A nanobody against a BrnT family toxin

The target was a BrnT family toxin from Polynucleobacter tropicus.

Target sequence: MDFEWDLAKSNACRNSRNFDFAYVIAIFVDPTLLVEHDQRWDYGEERFRALGIVEGKVYVVVFTRRDKAIRIISARRANGMEVKRYEKNSSSQR

Starting nanobody, numbered sequentially along the chain: DVQLVESGGGLVQPGGSLRLSCAASESISSWPVVAWYRQGPGEQRELVAVITSDGTTRYADSVKGRFTISRDNAKNMVYLLMSNLRPEDTAVYYCNRGGLGPWGQGTQVTVSS

The two are predicted to dock like this:
């Protein structure tokens, strides 16, 4: 599996949030990753919203699939409601 | 409190090779990612390569097939093997955990004929 993203978007994330898209690649090895379909897609390109944990913190990553790669579109820390949704999902998968 | 020390840079001719090293002050075995970045003159810092704890790697398109990232958890070292270097690879190179502070001093790579 490969990853790609827009350099400017990753740099903006790093500058404003103190992590970049390289860091959130790690959510995709989270065995309890919660993936949902994002209804705000373009024709021919589905978008997904992933909630995953890295170093004890939950992140929200929007991505699409491209050929054999995951294209990361945006990333941020999860809010309190999203953390609770992630935690409910992870405990039910145990 | 994590300290990162980059080394191995230098002056090299086009087509040459260098191996960059990054020493960490703590165990890197629990780090979910570690990465190399570079910043050329007047440019923004950009990701060059990343490796996850499970060994998944990703490279910028400009360096695919020429650069190889690796990690040695036992020595707390991260490496970037650079081959077929080009003038556009000239930059200060940094290692980091995915944009998290703090940053090291970096190591200068200069590719010039």

All structures and outcomes described here were computed rather than measured, and real binding may differ.

The first step combined T52N and R97W. In the nanobody, Thr52 of CDR2 lay against target Ile25, and Arg97 of CDR3 formed a salt bridge with target Glu55. Predicted binding fell sharply, and the starting design remained the parent. The variant could not be placed reliably on the target. Loss of the charge pair was a plausible cause, though a more polar residue beside Ile25 may also have mattered.

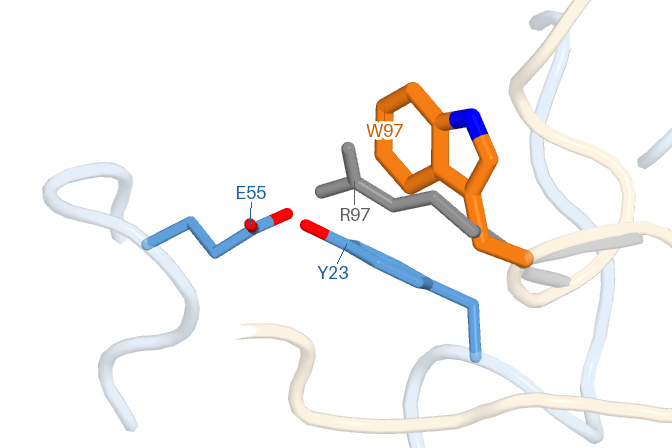
R97W overlaid on the parent's pose, with the old side chain in gray, the new one in orange, and target Tyr23 and Glu55 in blue. Only one of the repeated predictions is pictured each time, with dashes for its possible hydrogen bonds; a bond that most other predictions lack is treated as absent in the text.

The second step paired V33L with G99R. Val33 of CDR1 rested on target Tyr23, while Gly99 of CDR3 grazed target Arg14, Asn18, Phe19 and Asp20. The variant was computed to be far worse than the parent and was dropped. No dependable binding mode emerged, perhaps because arginine needed more room than glycine and brought positive charge near Arg14.

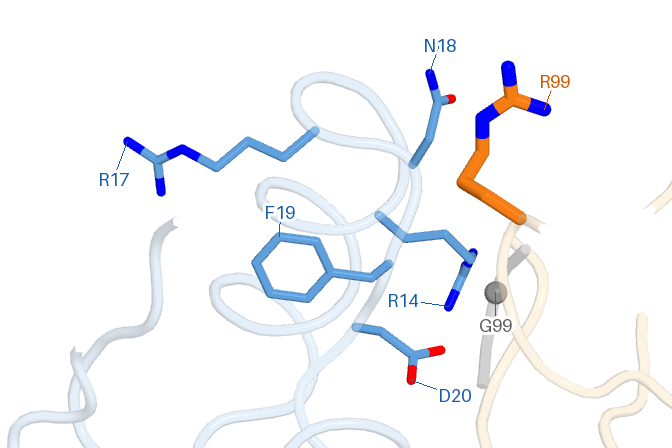
G99R on the parent's pose, with target Arg14, Arg17, Asn18, Phe19 and Asp20.

Next, R97N and G99Q replaced the arginine paired with target Glu55 and the glycine beside target Asn18 to Asp20. Affinity was estimated to be far below the parent's, and neither mutation was kept. The complex was too uncertain to interpret, but asparagine could not have preserved the salt bridge, and glutamine may have crowded the loop.

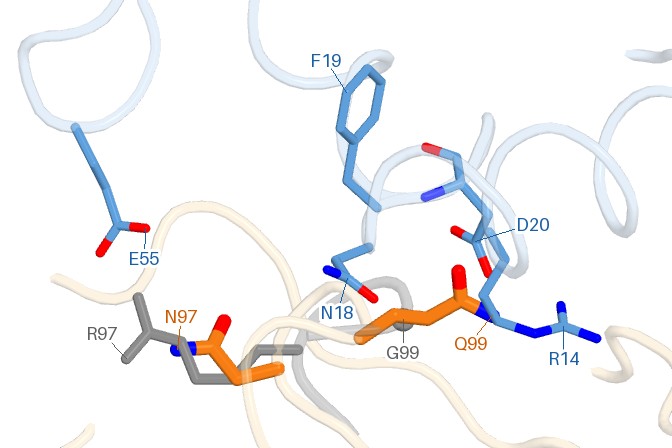
G99Q and R97N on the parent's pose, with target Arg14, Asn18, Phe19, Asp20 and Glu55.

G99Y and L100S altered the same glycine and its neighbour Leu100, which lay against target Phe19 and Tyr23. The prediction classed the pair as strongly affinity-lowering, and the parent stayed. No trustworthy contacts could be assigned. Added bulk at position 99 or reduced cover for the two aromatic rings could have been responsible.

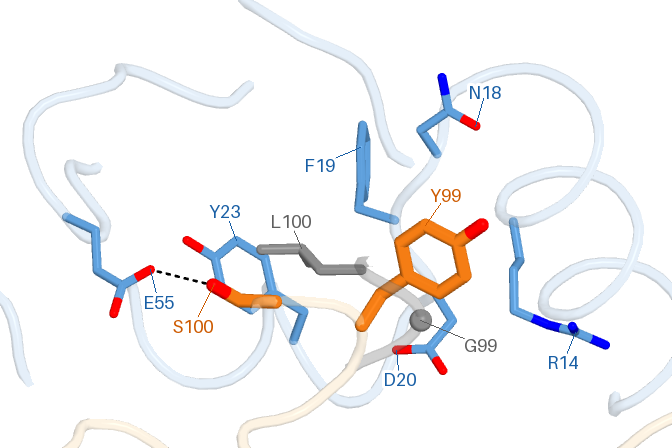
G99Y and L100S with target Arg14, Asn18, Phe19, Asp20, Tyr23 and Glu55.

R58H and G98H changed two residues that bonded to the target's main chain. Arg58 of CDR2 hydrogen-bonded to the backbone of target Phe3 and leaned on Phe3 and Trp5, while Gly98 of CDR3 shared a backbone-to-backbone hydrogen bond with target Asp20. Binding was predicted to be greatly reduced, and both mutations were discarded. The variant had no well-defined orientation on the target, possibly because one or both bonds were disturbed.

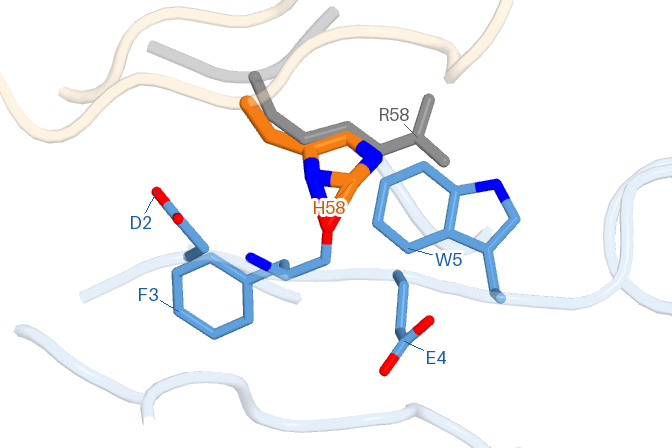
R58H with target Asp2, Phe3, Glu4 and Trp5.

The sixth step, V33I with R58L, changed the valine on target Tyr23 and the arginine on target Phe3 and Trp5. It came out worse than the parent in the calculation and was not retained. Binder Ile33 touched target Ala22 as well as Tyr23, but binder Leu58 reached only Phe3. Losing the hydrogen bond and the Trp5 contact probably outweighed any gain.

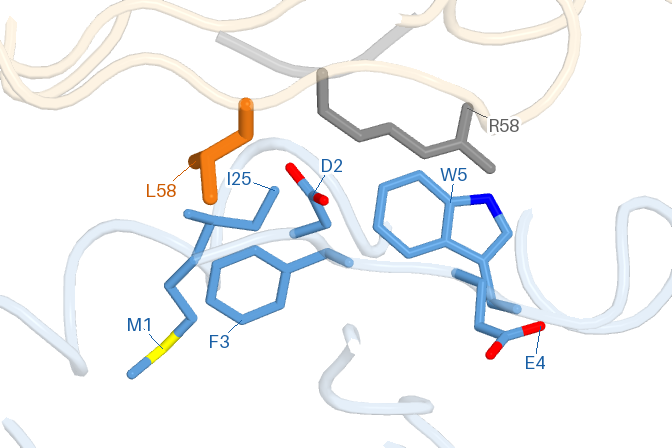
R58L with target Met1 to Trp5 and Ile25.

W31I in CDR1 and G101P in CDR3 replaced two residues that had no consistent contact with the target. Estimated affinity was far higher than the parent's, and this variant became the new parent. Binder Pro101 now met target Asn18, and binder Thr56 met target Phe3, although Ile31 still lacked a steady partner. Framework Gln44 and Arg45 lost their hydrogen bonds to target Asn11, and framework Glu46 left target Leu7. Proline may have stiffened CDR3 while adding a contact, and the smaller residue at 31 may have eased the approach of CDR1, but their contributions could not be separated.

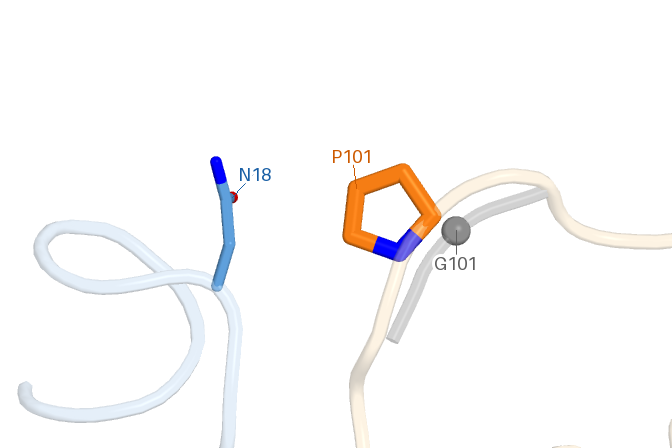
G101P with target Asn18.

V33S and T56M then changed the valine against target Tyr23 and the CDR2 threonine newly resting on target Phe3. The pair was modelled as strongly affinity-lowering and was set aside. Without a reliable complex, the contacts offered no explanation, and neither mutation could be singled out.

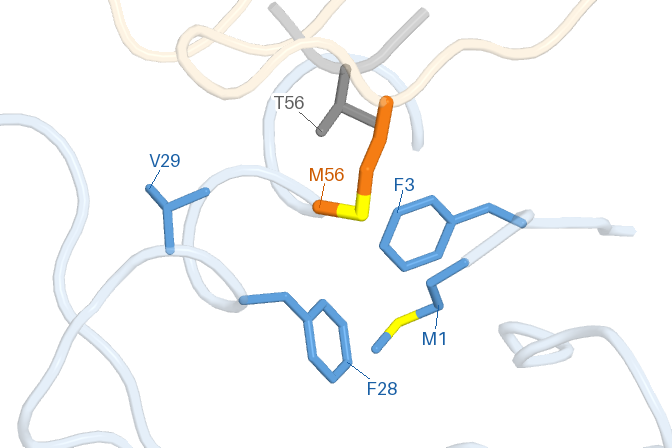
T56M with target Met1, Phe3, Phe28 and Val29.

The ninth step joined P32Y to R58K. Pro32 of CDR1 touched target Val54 and Glu55, and binder Arg58 still engaged target Phe3 and Trp5. Predicted binding improved, and both mutations were carried forward. Tyr32 lay across Ile25, Ala26 and Val29 of a target helix, while Lys58 kept Trp5 but lost the backbone hydrogen bond. Binder Val33 shifted from target Tyr23 to Ala22 and Ile25, which binder Leu47 and Thr52 respectively released. Covering more of the helix's nonpolar face was a likely source of the gain.

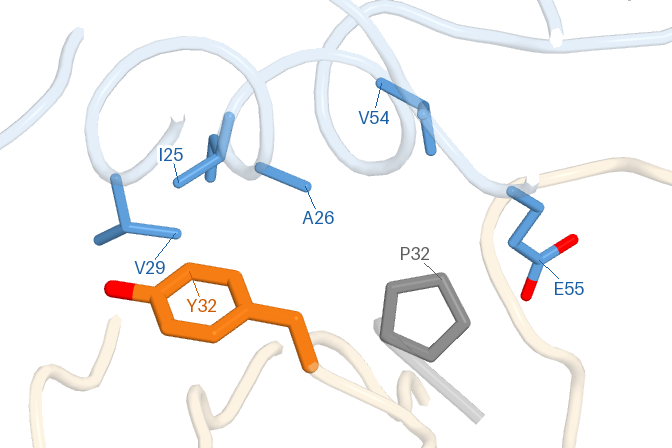
P32Y with target Ile25, Ala26, Val29, Val54 and Glu55.

K58T and G99F replaced the lysine on target Trp5 and the glycine skimming target Arg14 and Asn18 to Asp20. The computed result was far worse than the parent, which was retained. No credible arrangement was found. A phenyl ring probably did not fit at position 99, and threonine may have been too short to reach Trp5.

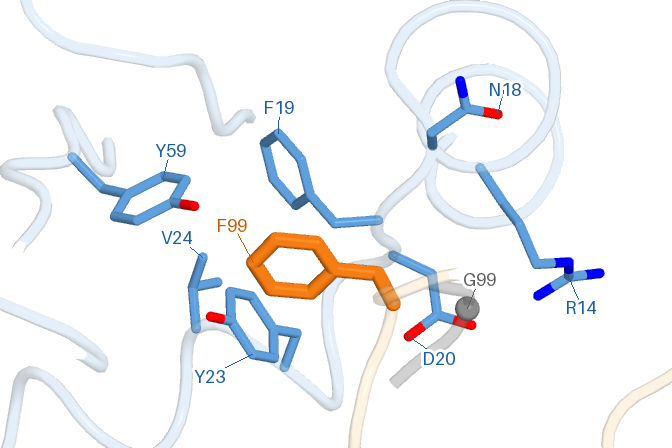
G99F on the parent's pose, with target Arg14, Asn18 to Asp20, Tyr23, Val24 and Tyr59.

V33A and T56S each trimmed a side chain. Binder Val33 touched target Ala22 and Ile25, while binder Thr56 lay on target Phe3 and hydrogen-bonded to the backbone of target Met1. Affinity was estimated to be lower than the parent's, and the pair was dropped. Ala33 kept only Ile25, and Ser56 kept the hydrogen bond but lost Phe3, suggesting that the missing methyl groups had supplied useful packing.

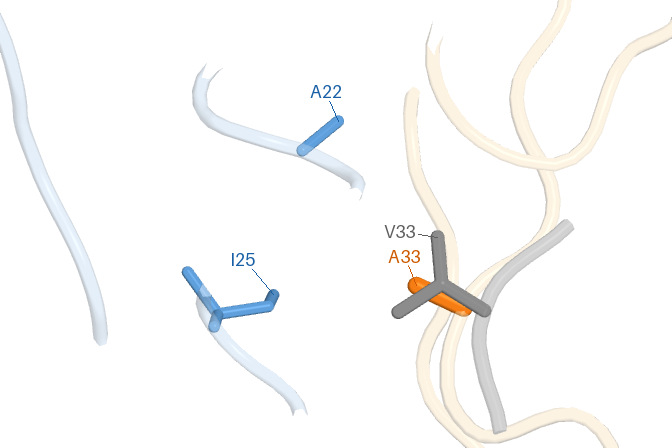
V33A with target Ala22 and Ile25.

K58Y and G99S revisited the lysine against target Trp5 and the glycine near target Asn18 to Asp20. The variant was predicted to be strongly affinity-lowering and was not kept. Its position on the target was unresolved. Even serine may have been too much at position 99, although the tyrosine could also have caused the loss.

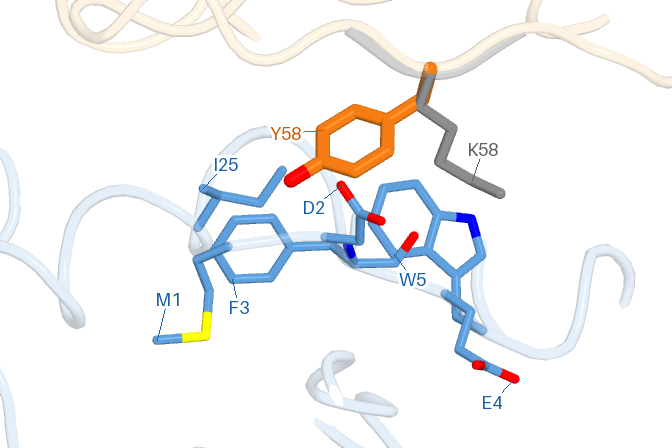
K58Y on the parent's pose, with target Met1 to Trp5 and Ile25.

In the thirteenth step, Y32Q changed the tyrosine covering target Ile25, Ala26 and Val29, and G98F changed the glycine bonded to target Asp20. Binding was expected to drop steeply, so the parent stood. No reliable structure resulted, but glutamine plausibly suited the nonpolar patch less well, and phenylalanine may have forced the two backbones apart.

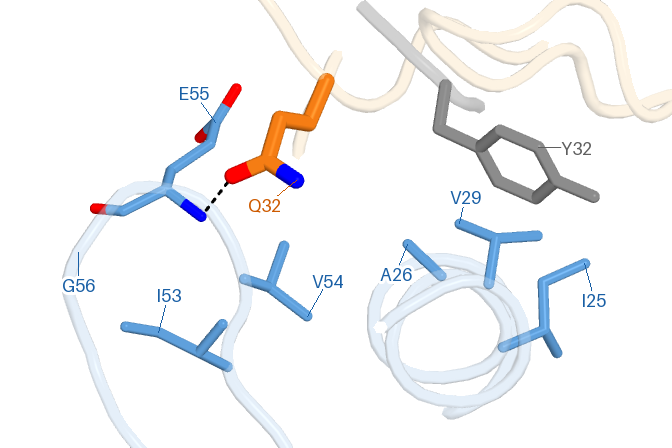
Y32Q with target Ile25, Ala26, Val29 and Ile53 to Gly56.

V50W and G99E enlarged Val50 of CDR2, which sat against target Ala22, and the glycine bordering target Asp20. The variant was computed to be far worse than the parent and was discarded. It had no convincing placement. Tryptophan may have overfilled the space at Ala22, and glutamate would have added bulk and like charge near Asp20.

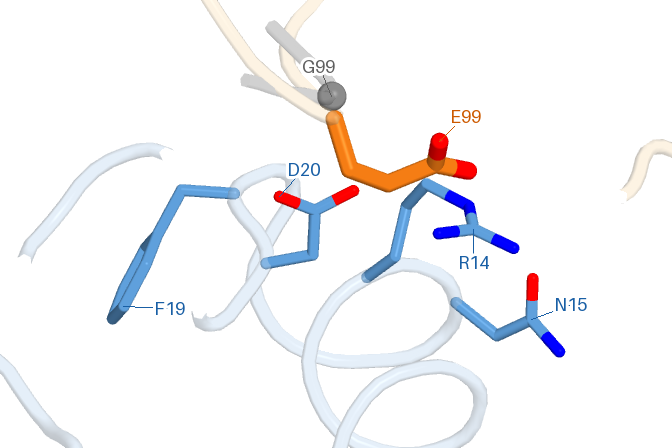
G99E on the parent's pose, with target Arg14, Asn15, Phe19 and Asp20.

T56S and P101L altered the threonine engaging target Met1 and Phe3 and the proline on target Asn18. Estimated affinity was below the parent's, and neither mutation was adopted. Binder Ser56 only brushed Met1, whereas binder Leu101 still reached Asn18. The lost threonine contacts, a more flexible CDR3, or both could have accounted for the decline.

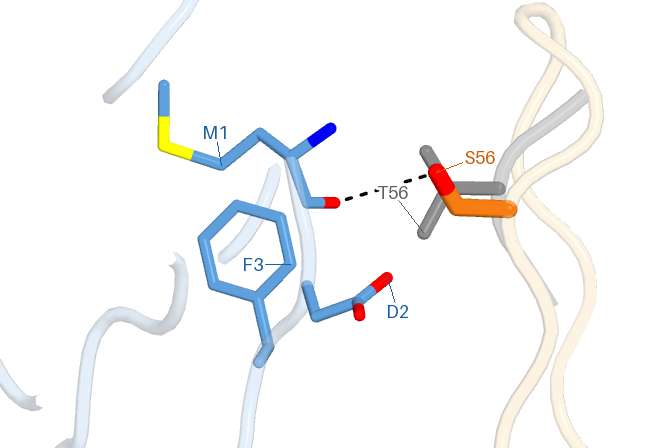
T56S with target Met1, Asp2 and Phe3.

V33S and L100K replaced the valine on target Ala22 and Ile25 and the leucine on target Phe19 and Tyr23. The prediction classed the pair as affinity-enhancing, and the variant became the parent. Binder Ser33 hydrogen-bonded to the backbone of Ala22 and Tyr23, and binder Lys100 kept both aromatic contacts, presumably through its methylene chain. Contacts along CDR1 also shifted: Ser29 met target Glu55, and Ile31 took over target Ala26 and Val29 as Tyr32 left the helix. The new bonds and the reseated loop may have produced the gain. V33S had fared badly alongside T56M in an earlier parent, so either methionine caused that loss or serine's value depended on its surroundings.

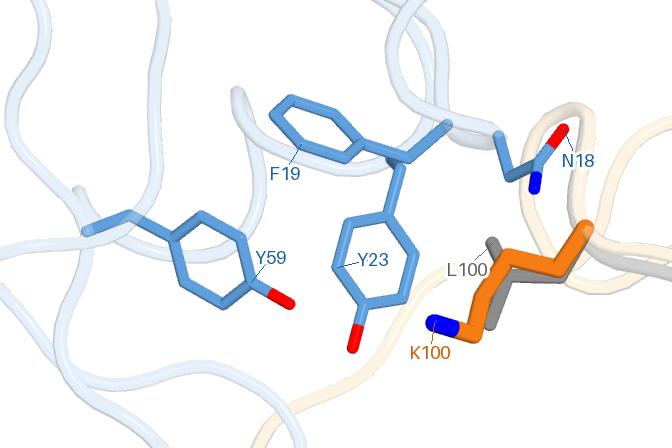
L100K with target Asn18, Phe19, Tyr23 and Tyr59.

D54F and G98P changed Asp54 of CDR2, which touched target Val29, and the glycine bonded to target Asp20. Predicted binding was much weaker, and the parent was kept. Phe54 still met Val29, and Pro98 lay against target Ala22 and Tyr23, but the backbone bond was gone. Binder Ile31 left the helix, and binder Tyr32 replaced Ser29 at target Glu55. Proline, with its constrained backbone and no amide hydrogen, probably could not reproduce glycine's pairing.

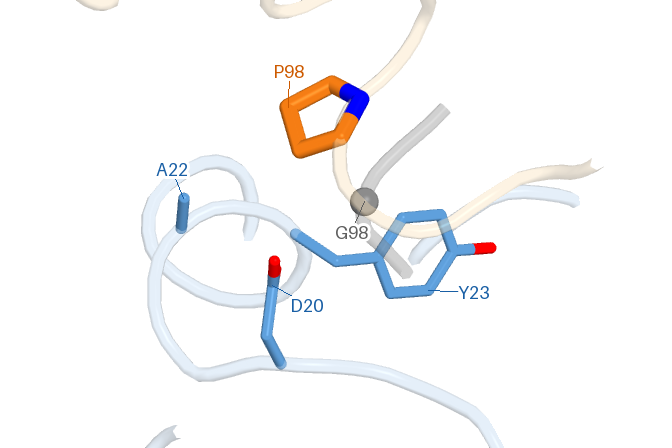
G98P with target Asp20, Ala22 and Tyr23.

The eighteenth step combined I31W and K58Y. By then binder Ile31 nestled against target Ala26, Val29, Asp30 and Ile53 and shared a backbone hydrogen bond with target Glu55, while binder Lys58 lay on target Phe3 and Trp5. The pair was modelled as strongly affinity-lowering and was rejected. Trp31 scarcely reached Glu55, and Tyr58 kept only Trp5. Binder Ser29 lost Glu55 and binder Ser33 lost its bond to target Tyr23, while binder Tyr32 and Trp103 picked up target Ala26 and Arg14, respectively. Tryptophan seemed too large for isoleucine's site, though K58Y may have shared the responsibility.

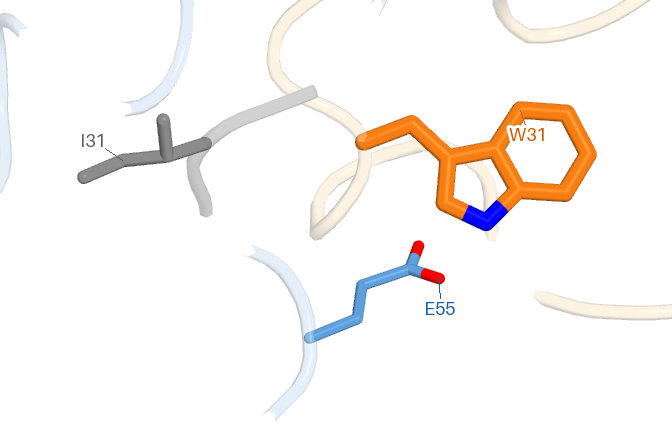
I31W with target Glu55, the parent overlaid on the variant's pose.

The best design came from the sixteenth step and carried W31I, P32Y, V33S, R58K, L100K and G101P. It was predicted to bind far better than the starting nanobody, with a confidently modelled interface.

Final sequence: DVQLVESGGGLVQPGGSLRLSCAASESISSIYSVAWYRQGPGEQRELVAVITSDGTTKYADSVKGRFTISRDNAKNMVYLLMSNLRPEDTAVYYCNRGGKPPWGQGTQVTVSS

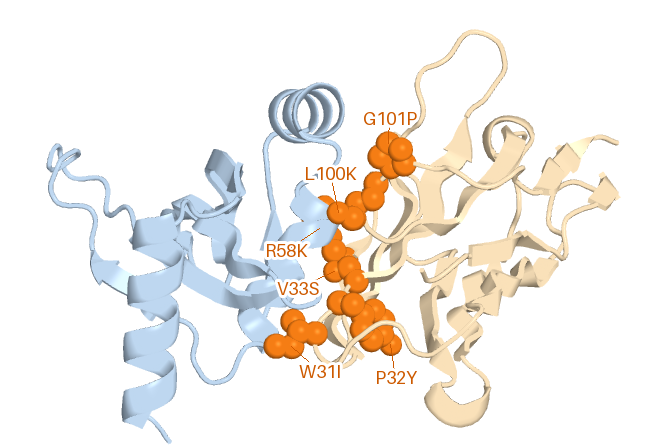
The final complex, with the target in pale blue, the nanobody in pale orange and side chains that differ from the start as orange spheres.

Because mutations always came in pairs, preferences at single positions remained inferences. Along the target's helix from Ala22 to Val29, the predictions favored a compact hydrophobic residue at binder position 31 and, with the final neighbours, a serine at 33 able to bond to the backbone. Binder Leu47, Val50, Thr52 and Asp54 completed that surface. At the target's aromatic residues, they favored threonine at 56 against Phe3 and long, flexible side chains such as lysine at 58 against Phe3 and Trp5 and at 100 against Phe19 and Tyr23. They also favored proline at 101 beside target Asn18, with binder Tyr37 still hydrogen-bonded to target Asp20 and binder Arg97 paired with target Glu55.

The predictions went against variants with tryptophan at binder position 31 or 50, a ring or a shorter side chain at 58, or a replacement for Thr56 or Arg97. Most consistently, they favored glycine at both 98 and 99, where CDR3 ran close to the target around Asp20: every variant with a side chain at either position was predicted to bind far more weakly.